# Shaping a nanobody against Mu-like prophage protein gp16

How do you cover a surface where oily side chains sit among charged ones? A binder has to bury the former without leaving the latter short of water or polar partners. Here a nanobody faces that problem on Mu-like prophage protein gp16 from Comamonadaceae. All structures and binding effects below are computed predictions, with none measured in a laboratory.

Target sequence: MSKLARDNRNADLARIHMAKAQLGMDDATYRTVLMTQCGVSSARDLDHAGRQRMLRYLQTQGAAPAKKRPFGQPEKIEWLWKKLGEAQRIRDASPQALLAFIARVTGTGYSHARFLPVADATKVIEALKAMLNRPKADARP

Starting nanobody: QVQLQESGGGLVQPGGSLRLSCAASGSSISDYFVGWYRQPPGKQREWVATIDLDGGTTYADSVKGRFAISRDNAKNTVYLQMNDLKPEDTAVYYCNAFYGDYDSWGQGTQVTVSS

Computed backbone of the complex, before any changes:
């Protein structure tokens, strides 16, 4: 009978930390991802299934070779922000200002829109659409 | 420009309730997203809740199920209903009206939860 190799907590934690470093993920974003993906505030609290979920998540965020991605939620967020700037609905259309807006809408700081959970990205998209769809009489308060 | 004034803070026993108000002037509060933040003694300000332009709400995990944010555009006011208050909810509470890169802050109202 063949069973998967033993649960190796230390090897899993090392792989997680290496993936974090490869992505250039800051500590605040890392802790947010741990909470949103795994429900813990520290990698030390991950069980085996949680460590595998975290590894899988981190690899999908940065392991793939450059290939055109489908137009997904992060790309929609960036597109809407650009449109708000072009329509002069916001004064600062920089990526830094976008991340600050995301943090205010969701309550969580991320270092890039690609790291938003699906539910948070949905909330951000709806917020941006609401801003873009407002009547133009006084587009900026 | 929008100006904000919080009210409704005070001293309350654990398990009690308070309703905070964020009254807007100078502009219609319906033009803004509104967030509540709090600063506990000796700690950095932390996010509590946000209500978007269409009334959608988002809450910090520490208050979910106990706090409710709402907006009354006719009164130009946003509320934070706080139930089942705990000592760790003690803080100065601030409202923040924001729209894209613009924001404006109120001056804060003190909430103290103590037996």
């Amino acid at each position: 009978m063949s069973k998967l190799a033993r649960d190796n907590r230390n090897a899993d934690l090392a792989r997680i930390h290496m993936a974090k470093a490869q992505l250039g993920m800051d500590d605040a974003t890392y802790r947010t991802v741990l909470m949103t993906q795994c429900g813990v505030s520290s990698a030390r609290d991950l069980d085996h299934a949680g460590r595998q979920r975290m590894l899988r998540y981190l690899q999908t965020q940065g392991a793939a070779p450059a290939k055109k991605r489908p137009f997904g939620q992060p790309e929609k967020i960036e597109w809407l922000w650009k449109k708000l700037g072009e329509a002069q609905r916001i004064r600062d259309a920089s990526p830094q200002a976008l991340l600050a807006f995301i943090a205010r809408v969701t309550g969580t700081g991320y270092s890039h829109a690609r790291f938003l959970p699906v539910a948070d990205a949905t909330k951000v998209i709806e917020a941006l659409k609401a801003m873009l769809n407002r009547p133009k009489a006084d587009a900026r308060p | 420009q929008v100006q904000l004034q919080e009210s409704g803070g005070g001293l309350v026993q654990p398990g009690g309730s308070l309703r905070l108000s964020c009254a807007a002037s100078g502009s219609s509060i319906s033009d803004y997203f509104v967030g509540w933040y709090r600063q506990p003694p000796g700690k950095q300000r932390e996010w509590v809740a946000t209500i978007d332009l269409d009334g959608g709400t988002t809450y910090a995990d520490s208050v979910k199920g106990r706090f409710a944010i709402s907006r009354d555009n006719a009164k130009n006011t946003v509320y934070l209903q706080m139930n089942d208050l705990k000592p760790e909810d003690t803080a100065v509470y601030y409202c923040n009206a924001f729209y894209g890169d613009y924001d404006s802050w109120g001056q804060g109202t003190q909430v103290t939860v103590s037996s």

Residues are numbered sequentially along each chain, not by an antibody scheme. Each round mutates the best design so far and is compared with it.

## Round 1: Y99W

The binder's Tyr99, in CDR3, has no reliable contacts because the starting design lacks a well-defined pose. Is a gain, a loss or no change predicted from Y99W?

Result: A large gain, and the mutation is kept. Trp99 packs on the target's Arg89, Ile90, Met131, Lys136 and Ala137. Its broad indole ring probably anchors the loop against hydrophobic groups and the aliphatic stems of basic residues.

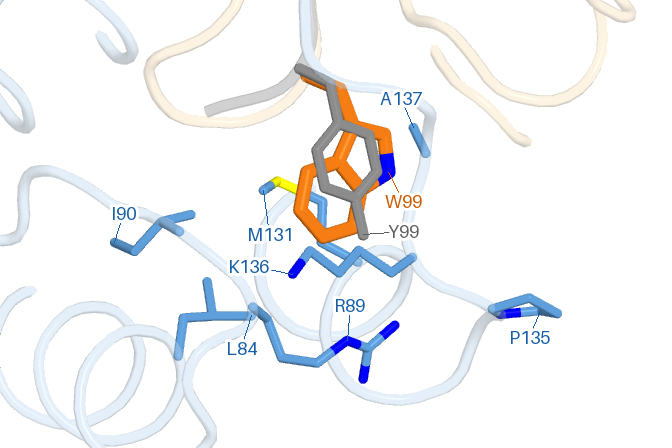
Y99W near Arg89, Ile90 and Met131, with the old side chain gray, the new one orange and target residues blue. Only one of the repeated predictions is pictured each time, with dashes for its possible hydrogen bonds; some don't hold up in repeat predictions, and the text doesn't count them.

## Round 2: L53R

Leu53, in CDR2, packs on the target's Ala130, Met131 and Arg134, and its backbone hydrogen-bonds to Arg134. Is L53R predicted to bind better, worse or the same?

Result: Much worse, with no reliable pose. Arginine likely suits the nonpolar patch poorly and brings positive charge close to Arg134.

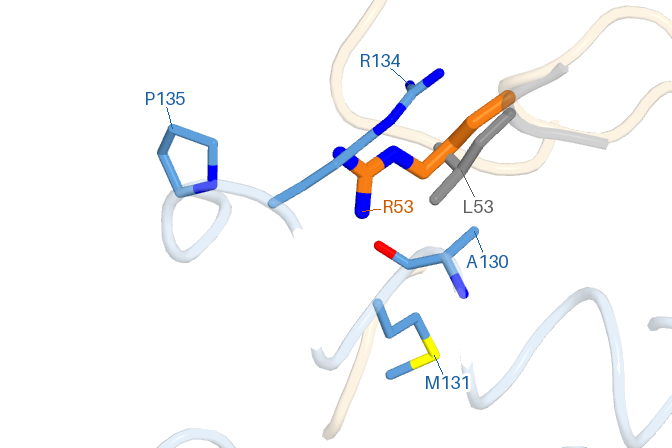
L53R overlaid on the earlier pose, near Ala130, Met131 and Arg134.

## Round 3: G100P

Gly100, in CDR3, only grazes the target's Trp81, Ile90, Phe101, Arg104 and Met131. Is G100P predicted to be favourable or unfavourable for binding?

Result: Strongly unfavourable, and the pose becomes uncertain. Proline adds bulk and restricts the backbone, either of which could unseat the loop.

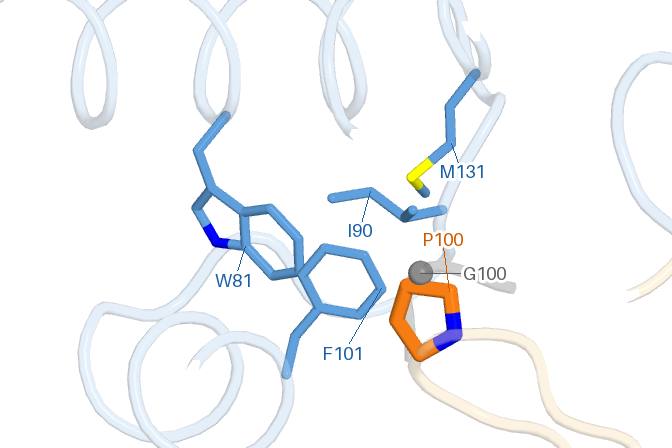
G100P near Trp81, Ile90, Phe101 and Met131.

## Round 4: W99I

The binder's Trp99 rests on the target's Arg89, Ile90, Met131, Lys136 and Ala137. Is W99I a predicted improvement?

Result: No, it is a big step backward, leaving no dependable pose. Isoleucine is hydrophobic but probably cannot span the surface that indole covers.

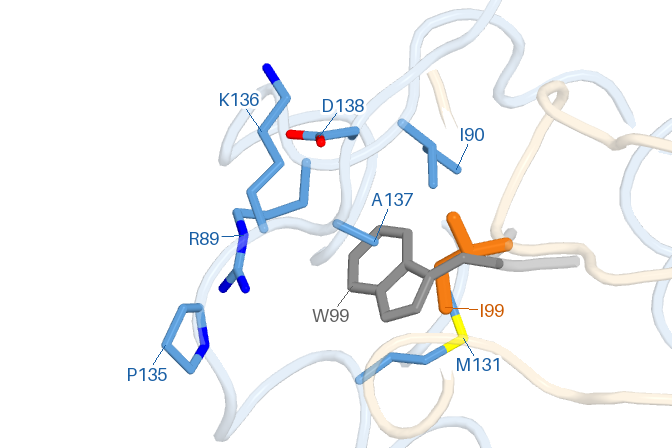
W99I overlaid on the earlier pose, near Arg89, Ile90 and Met131.

## Round 5: F98V

Phe98, in CDR3, packs on the target's Phe101, Arg104 and Val105. Does F98V favour or disfavour predicted binding?

Result: It strongly disfavours it, and no clear pose emerges. Valine likely lacks the reach and flat face needed here.

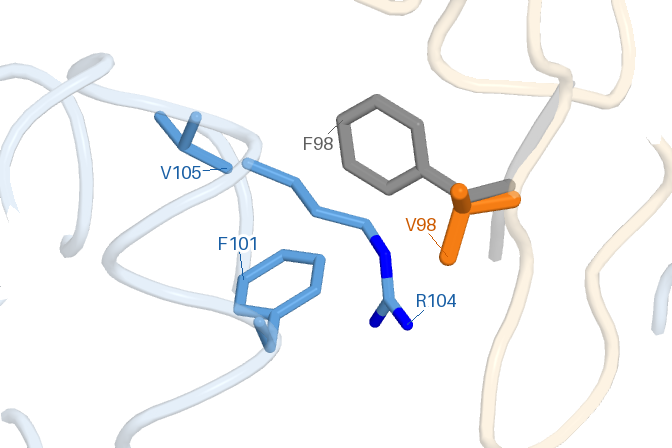
F98V overlaid on the earlier pose, near Phe101, Arg104 and Val105.

## Round 6: D54G

Asp54, in CDR2, forms a salt bridge with the target's Arg134. What is the verdict on D54G: does it favour or disfavour modelled binding?

Result: It favours binding, and joins Y99W in the best design so far. Gly54 makes no steady contact. The binder's Leu53 also loses its packing and hydrogen bond with Arg134, and its Thr58 leaves the target's Lys123. These losses do not explain the gain, though glycine may let the loop turn with less strain.

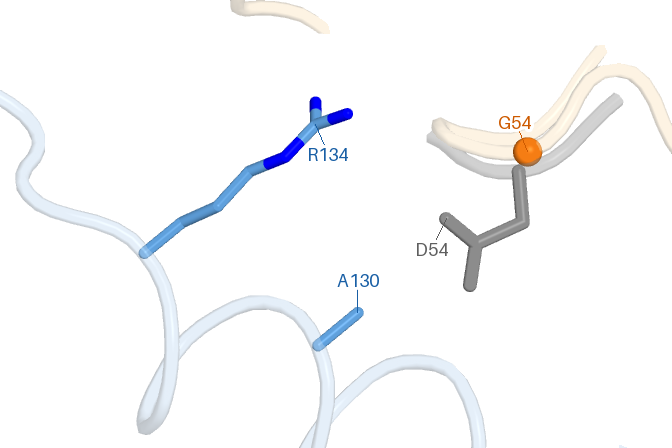
D54G near Ala130 and Arg134.

## Round 7: W99S

The binder's Trp99 now packs on the target's Arg89 and Met131. Should we expect a gain, a loss or no change from W99S?

Result: A large predicted loss, with no settled pose. Small, polar serine presumably leaves uncovered the surface that tryptophan buries.

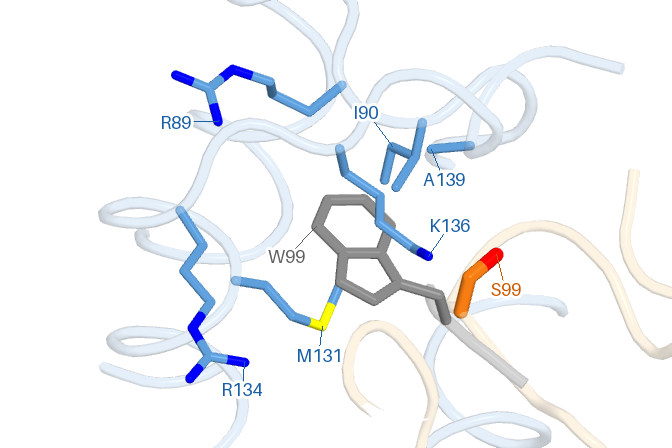
W99S overlaid on the earlier pose, near Arg89, Ile90 and Met131.

## Round 8: D101A

Asp101, in CDR3, packs on the target's Ile90, Arg91 and Asp92 and hydrogen-bonds to the backbone of the latter two. Is D101A better, worse or the same for predicted binding?

Result: Much worse. Ala101 merely brushes the target's Trp81, Asp92, Ala97 and Arg104, and the binder's Trp99 loses its packing on Arg89. A methyl group cannot accept hydrogen bonds, so CDR3 probably loses its grip on this target loop.

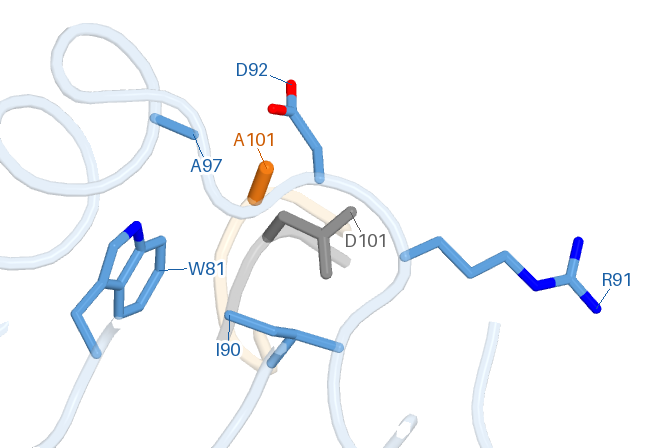
D101A near Ile90, Arg91 and Asp92.

## Round 9: G100N

The binder's Gly100 lightly touches the target's Trp81, Ile90, Phe101, Arg104 and Met131. Is G100N expected to be favourable or unfavourable?

Result: Strongly unfavourable in the prediction, which finds no reliable pose. Asparagine tolerates many glycine-like backbone shapes, so lack of room may be the problem.

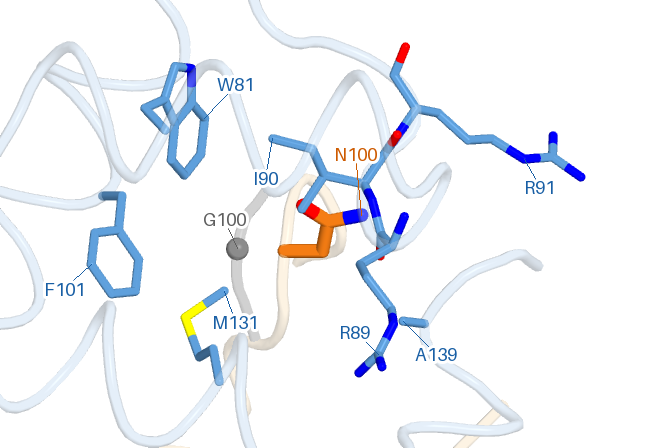
G100N overlaid on the earlier pose, near Trp81, Ile90 and Phe101.

## Round 10: F98Y

The binder's Phe98 sits against the target's Phe101, Arg104 and Val105. Does F98Y improve on the best design so far in the model?

Result: No, it is a major step backward, and the pose is lost. The ring remains, so the added hydroxyl probably clashes or is buried without a partner.

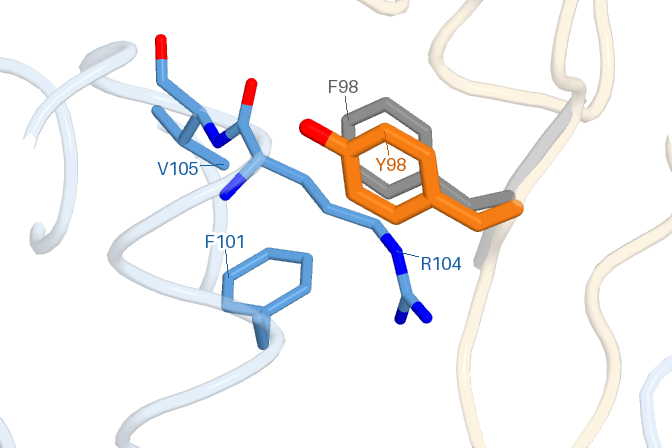
F98Y overlaid on the earlier pose, near Phe101, Arg104 and Val105.

## Round 11: G100A

The binder's Gly100 makes only glancing contact with target residues including Trp81, Ile90 and Phe101. Does G100A favour predicted binding or disfavour it?

Result: It disfavours it heavily, leaving the pose unresolved. Even one methyl group seems too much, which suggests a tight space or a backbone shape that needs glycine.

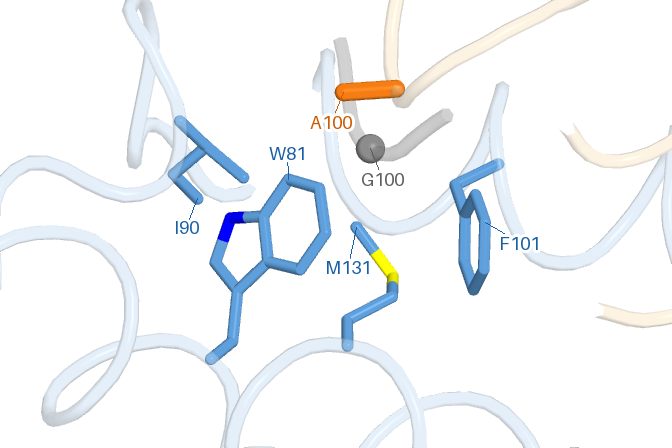
G100A near Trp81, Ile90, Phe101 and Met131.

## Round 12: G100F

The target residues that the binder's Gly100 skims include the aromatic Trp81 and Phe101. Would you say G100F favours or disfavours computed binding?

Result: It strongly disfavours binding, with no trustworthy pose. All four replacements lose, so these light contacts apparently do not signal a pocket waiting to be filled.

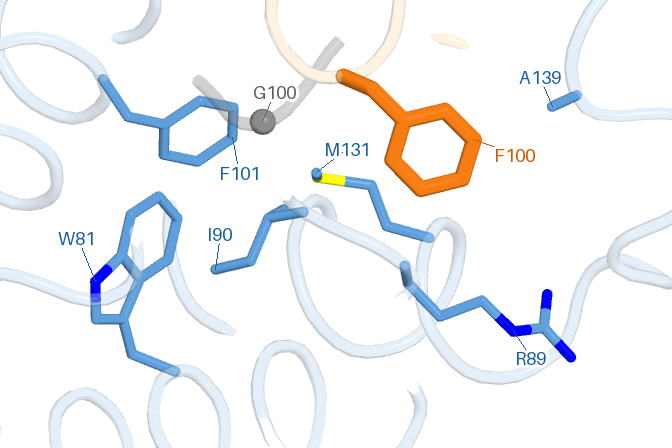
G100F near Trp81, Ile90, Phe101 and Met131.

## Round 13: Y32F

Tyr32, in CDR1, has no steady contact with the target. Does the model give a gain, a loss or no change from Y32F?

Result: A large gain, and the mutation is carried forward. Phe32 packs on the target's Pro141. The binder's Trp99 trades packing on Arg89 for a hydrogen bond to that residue's backbone, while its Asp101 stops packing on Ile90. Removing the hydroxyl may let the ring settle against proline more easily.

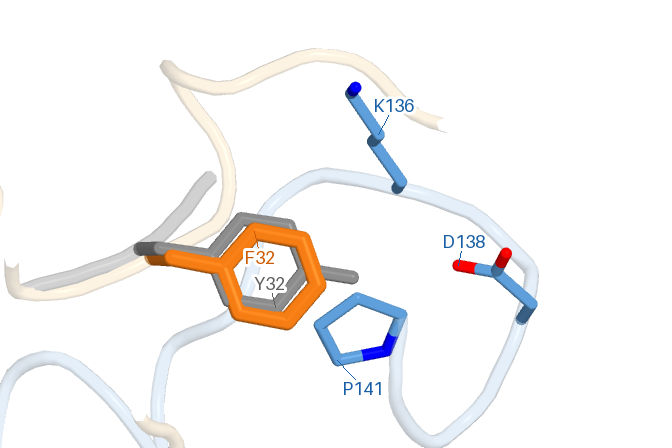
Y32F near Lys136, Asp138 and Pro141.

## Round 14: F33L

Phe33, in CDR1, packs on the target's Phe101, Ala127 and Met131. Is F33L expected to bind better, worse or the same?

Result: Much worse. The nanobody adopts a different pose, with Leu33 on the target's Ala14 and Met18. The aromatic ring probably helps hold the binder at its earlier site.

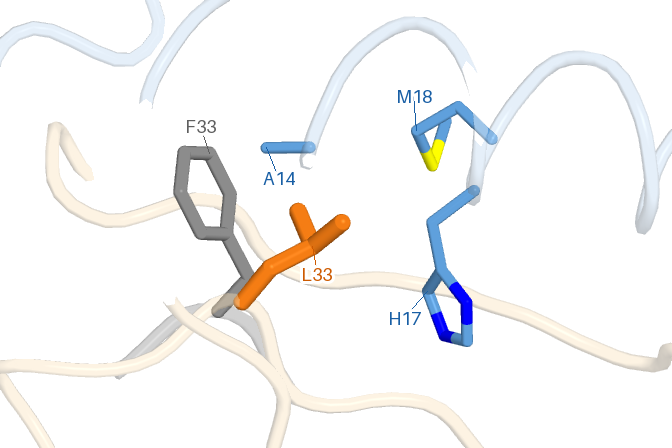
F33L near Ala14, His17 and Met18, with the old binder overlaid on the new pose.

## Round 15: F98L

The binder's Phe98 lies on the target's Phe101, Arg104 and Val105. Is F98L favourable or unfavourable for modelled binding?

Result: Strongly unfavourable, with no firm pose. Since valine, tyrosine and leucine all lose, this spot seems to need a flat, wholly nonpolar ring.

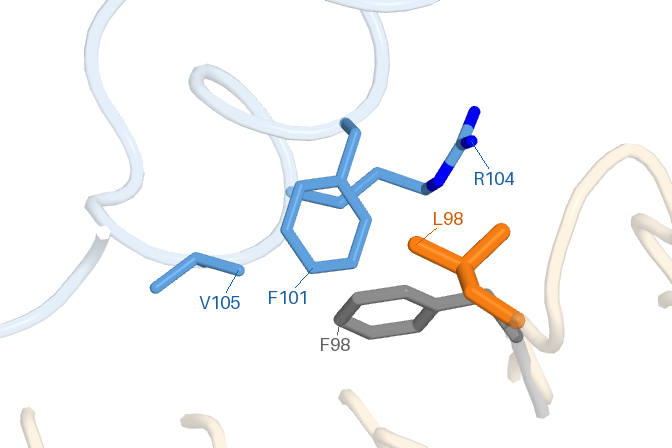
F98L overlaid on the earlier pose, near Phe101, Arg104 and Val105.

## Round 16: S30W

Ser30, in CDR1, makes only faint contact with the target's Lys136. Is S30W an improvement in predicted binding?

Result: No, it is a large step backward. Trp30 packs on the target's Arg134 and hydrogen-bonds to it through the binder backbone. The binder's Leu53 and Tyr102 gain packing on Arg134 and Pro141, respectively. However, its Asp31 loses a salt bridge with Lys136 and packing on Pro141, which may outweigh those additions.

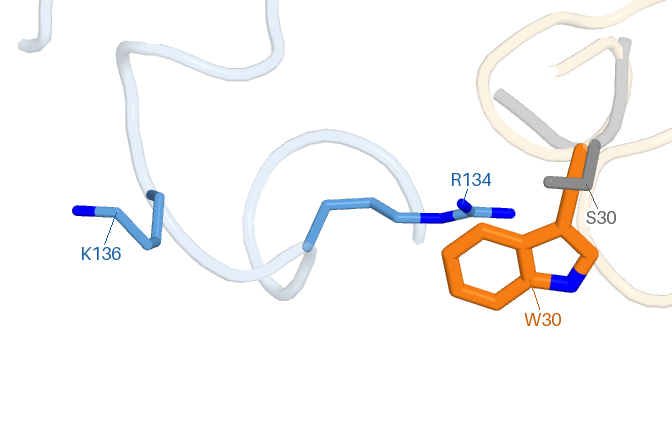
S30W near Arg134 and Lys136.

## What this target wants from a binder

The best design overall carries Y32F + D54G + Y99W. It has a confidently modelled interface and is predicted to bind far better than the start.

Final nanobody: QVQLQESGGGLVQPGGSLRLSCAASGSSISDFFVGWYRQPPGKQREWVATIDLGGGTTYADSVKGRFAISRDNAKNTVYLQMNDLKPEDTAVYYCNAFWGDYDSWGQGTQVTVSS

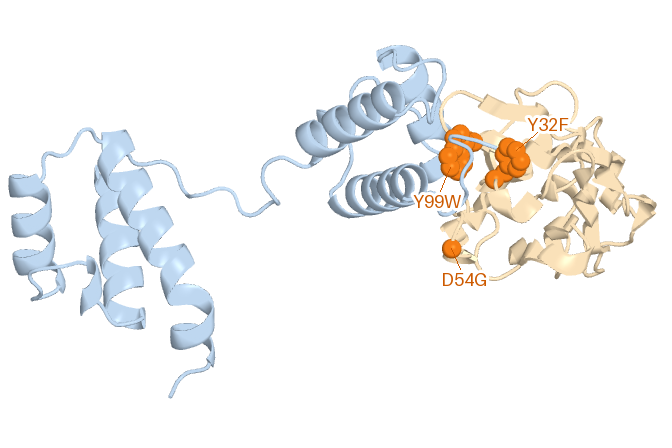
The final complex, with the target pale blue, the binder pale orange and side chains that differ from the start as orange spheres.

The predictions favour an aromatic core on the binder: Phe33 and Phe98 against the target's Phe101, Trp99 across Met131, Arg134, Arg140 and Pro141, and Phe32 on Pro141. In CDR2, they favour nonpolar Leu53 against the target's Ala130, with glycine beside it at position 54.

They also favour keeping the binder's Gly100, whose backbone hydrogen-bonds to the target's Arg104, and a hydrogen-bond acceptor, Asp101, for the backbone of Arg91 and Asp92. Other binder contacts appear in the model but are untested by direct mutation. Asp31 forms salt bridges with Arg134 and Lys136, Asp103 forms one with Arg104, Thr50 hydrogen-bonds to the Arg104 backbone, and framework Trp47 packs on Thr106 and Gly107.

On the binder, the predictions argue against smaller side chains at 33, 98 and 99, a ring hydroxyl at 32 or 98, arginine at 53, alanine at 101, tryptophan at 30 and any of the tested replacements for Gly100.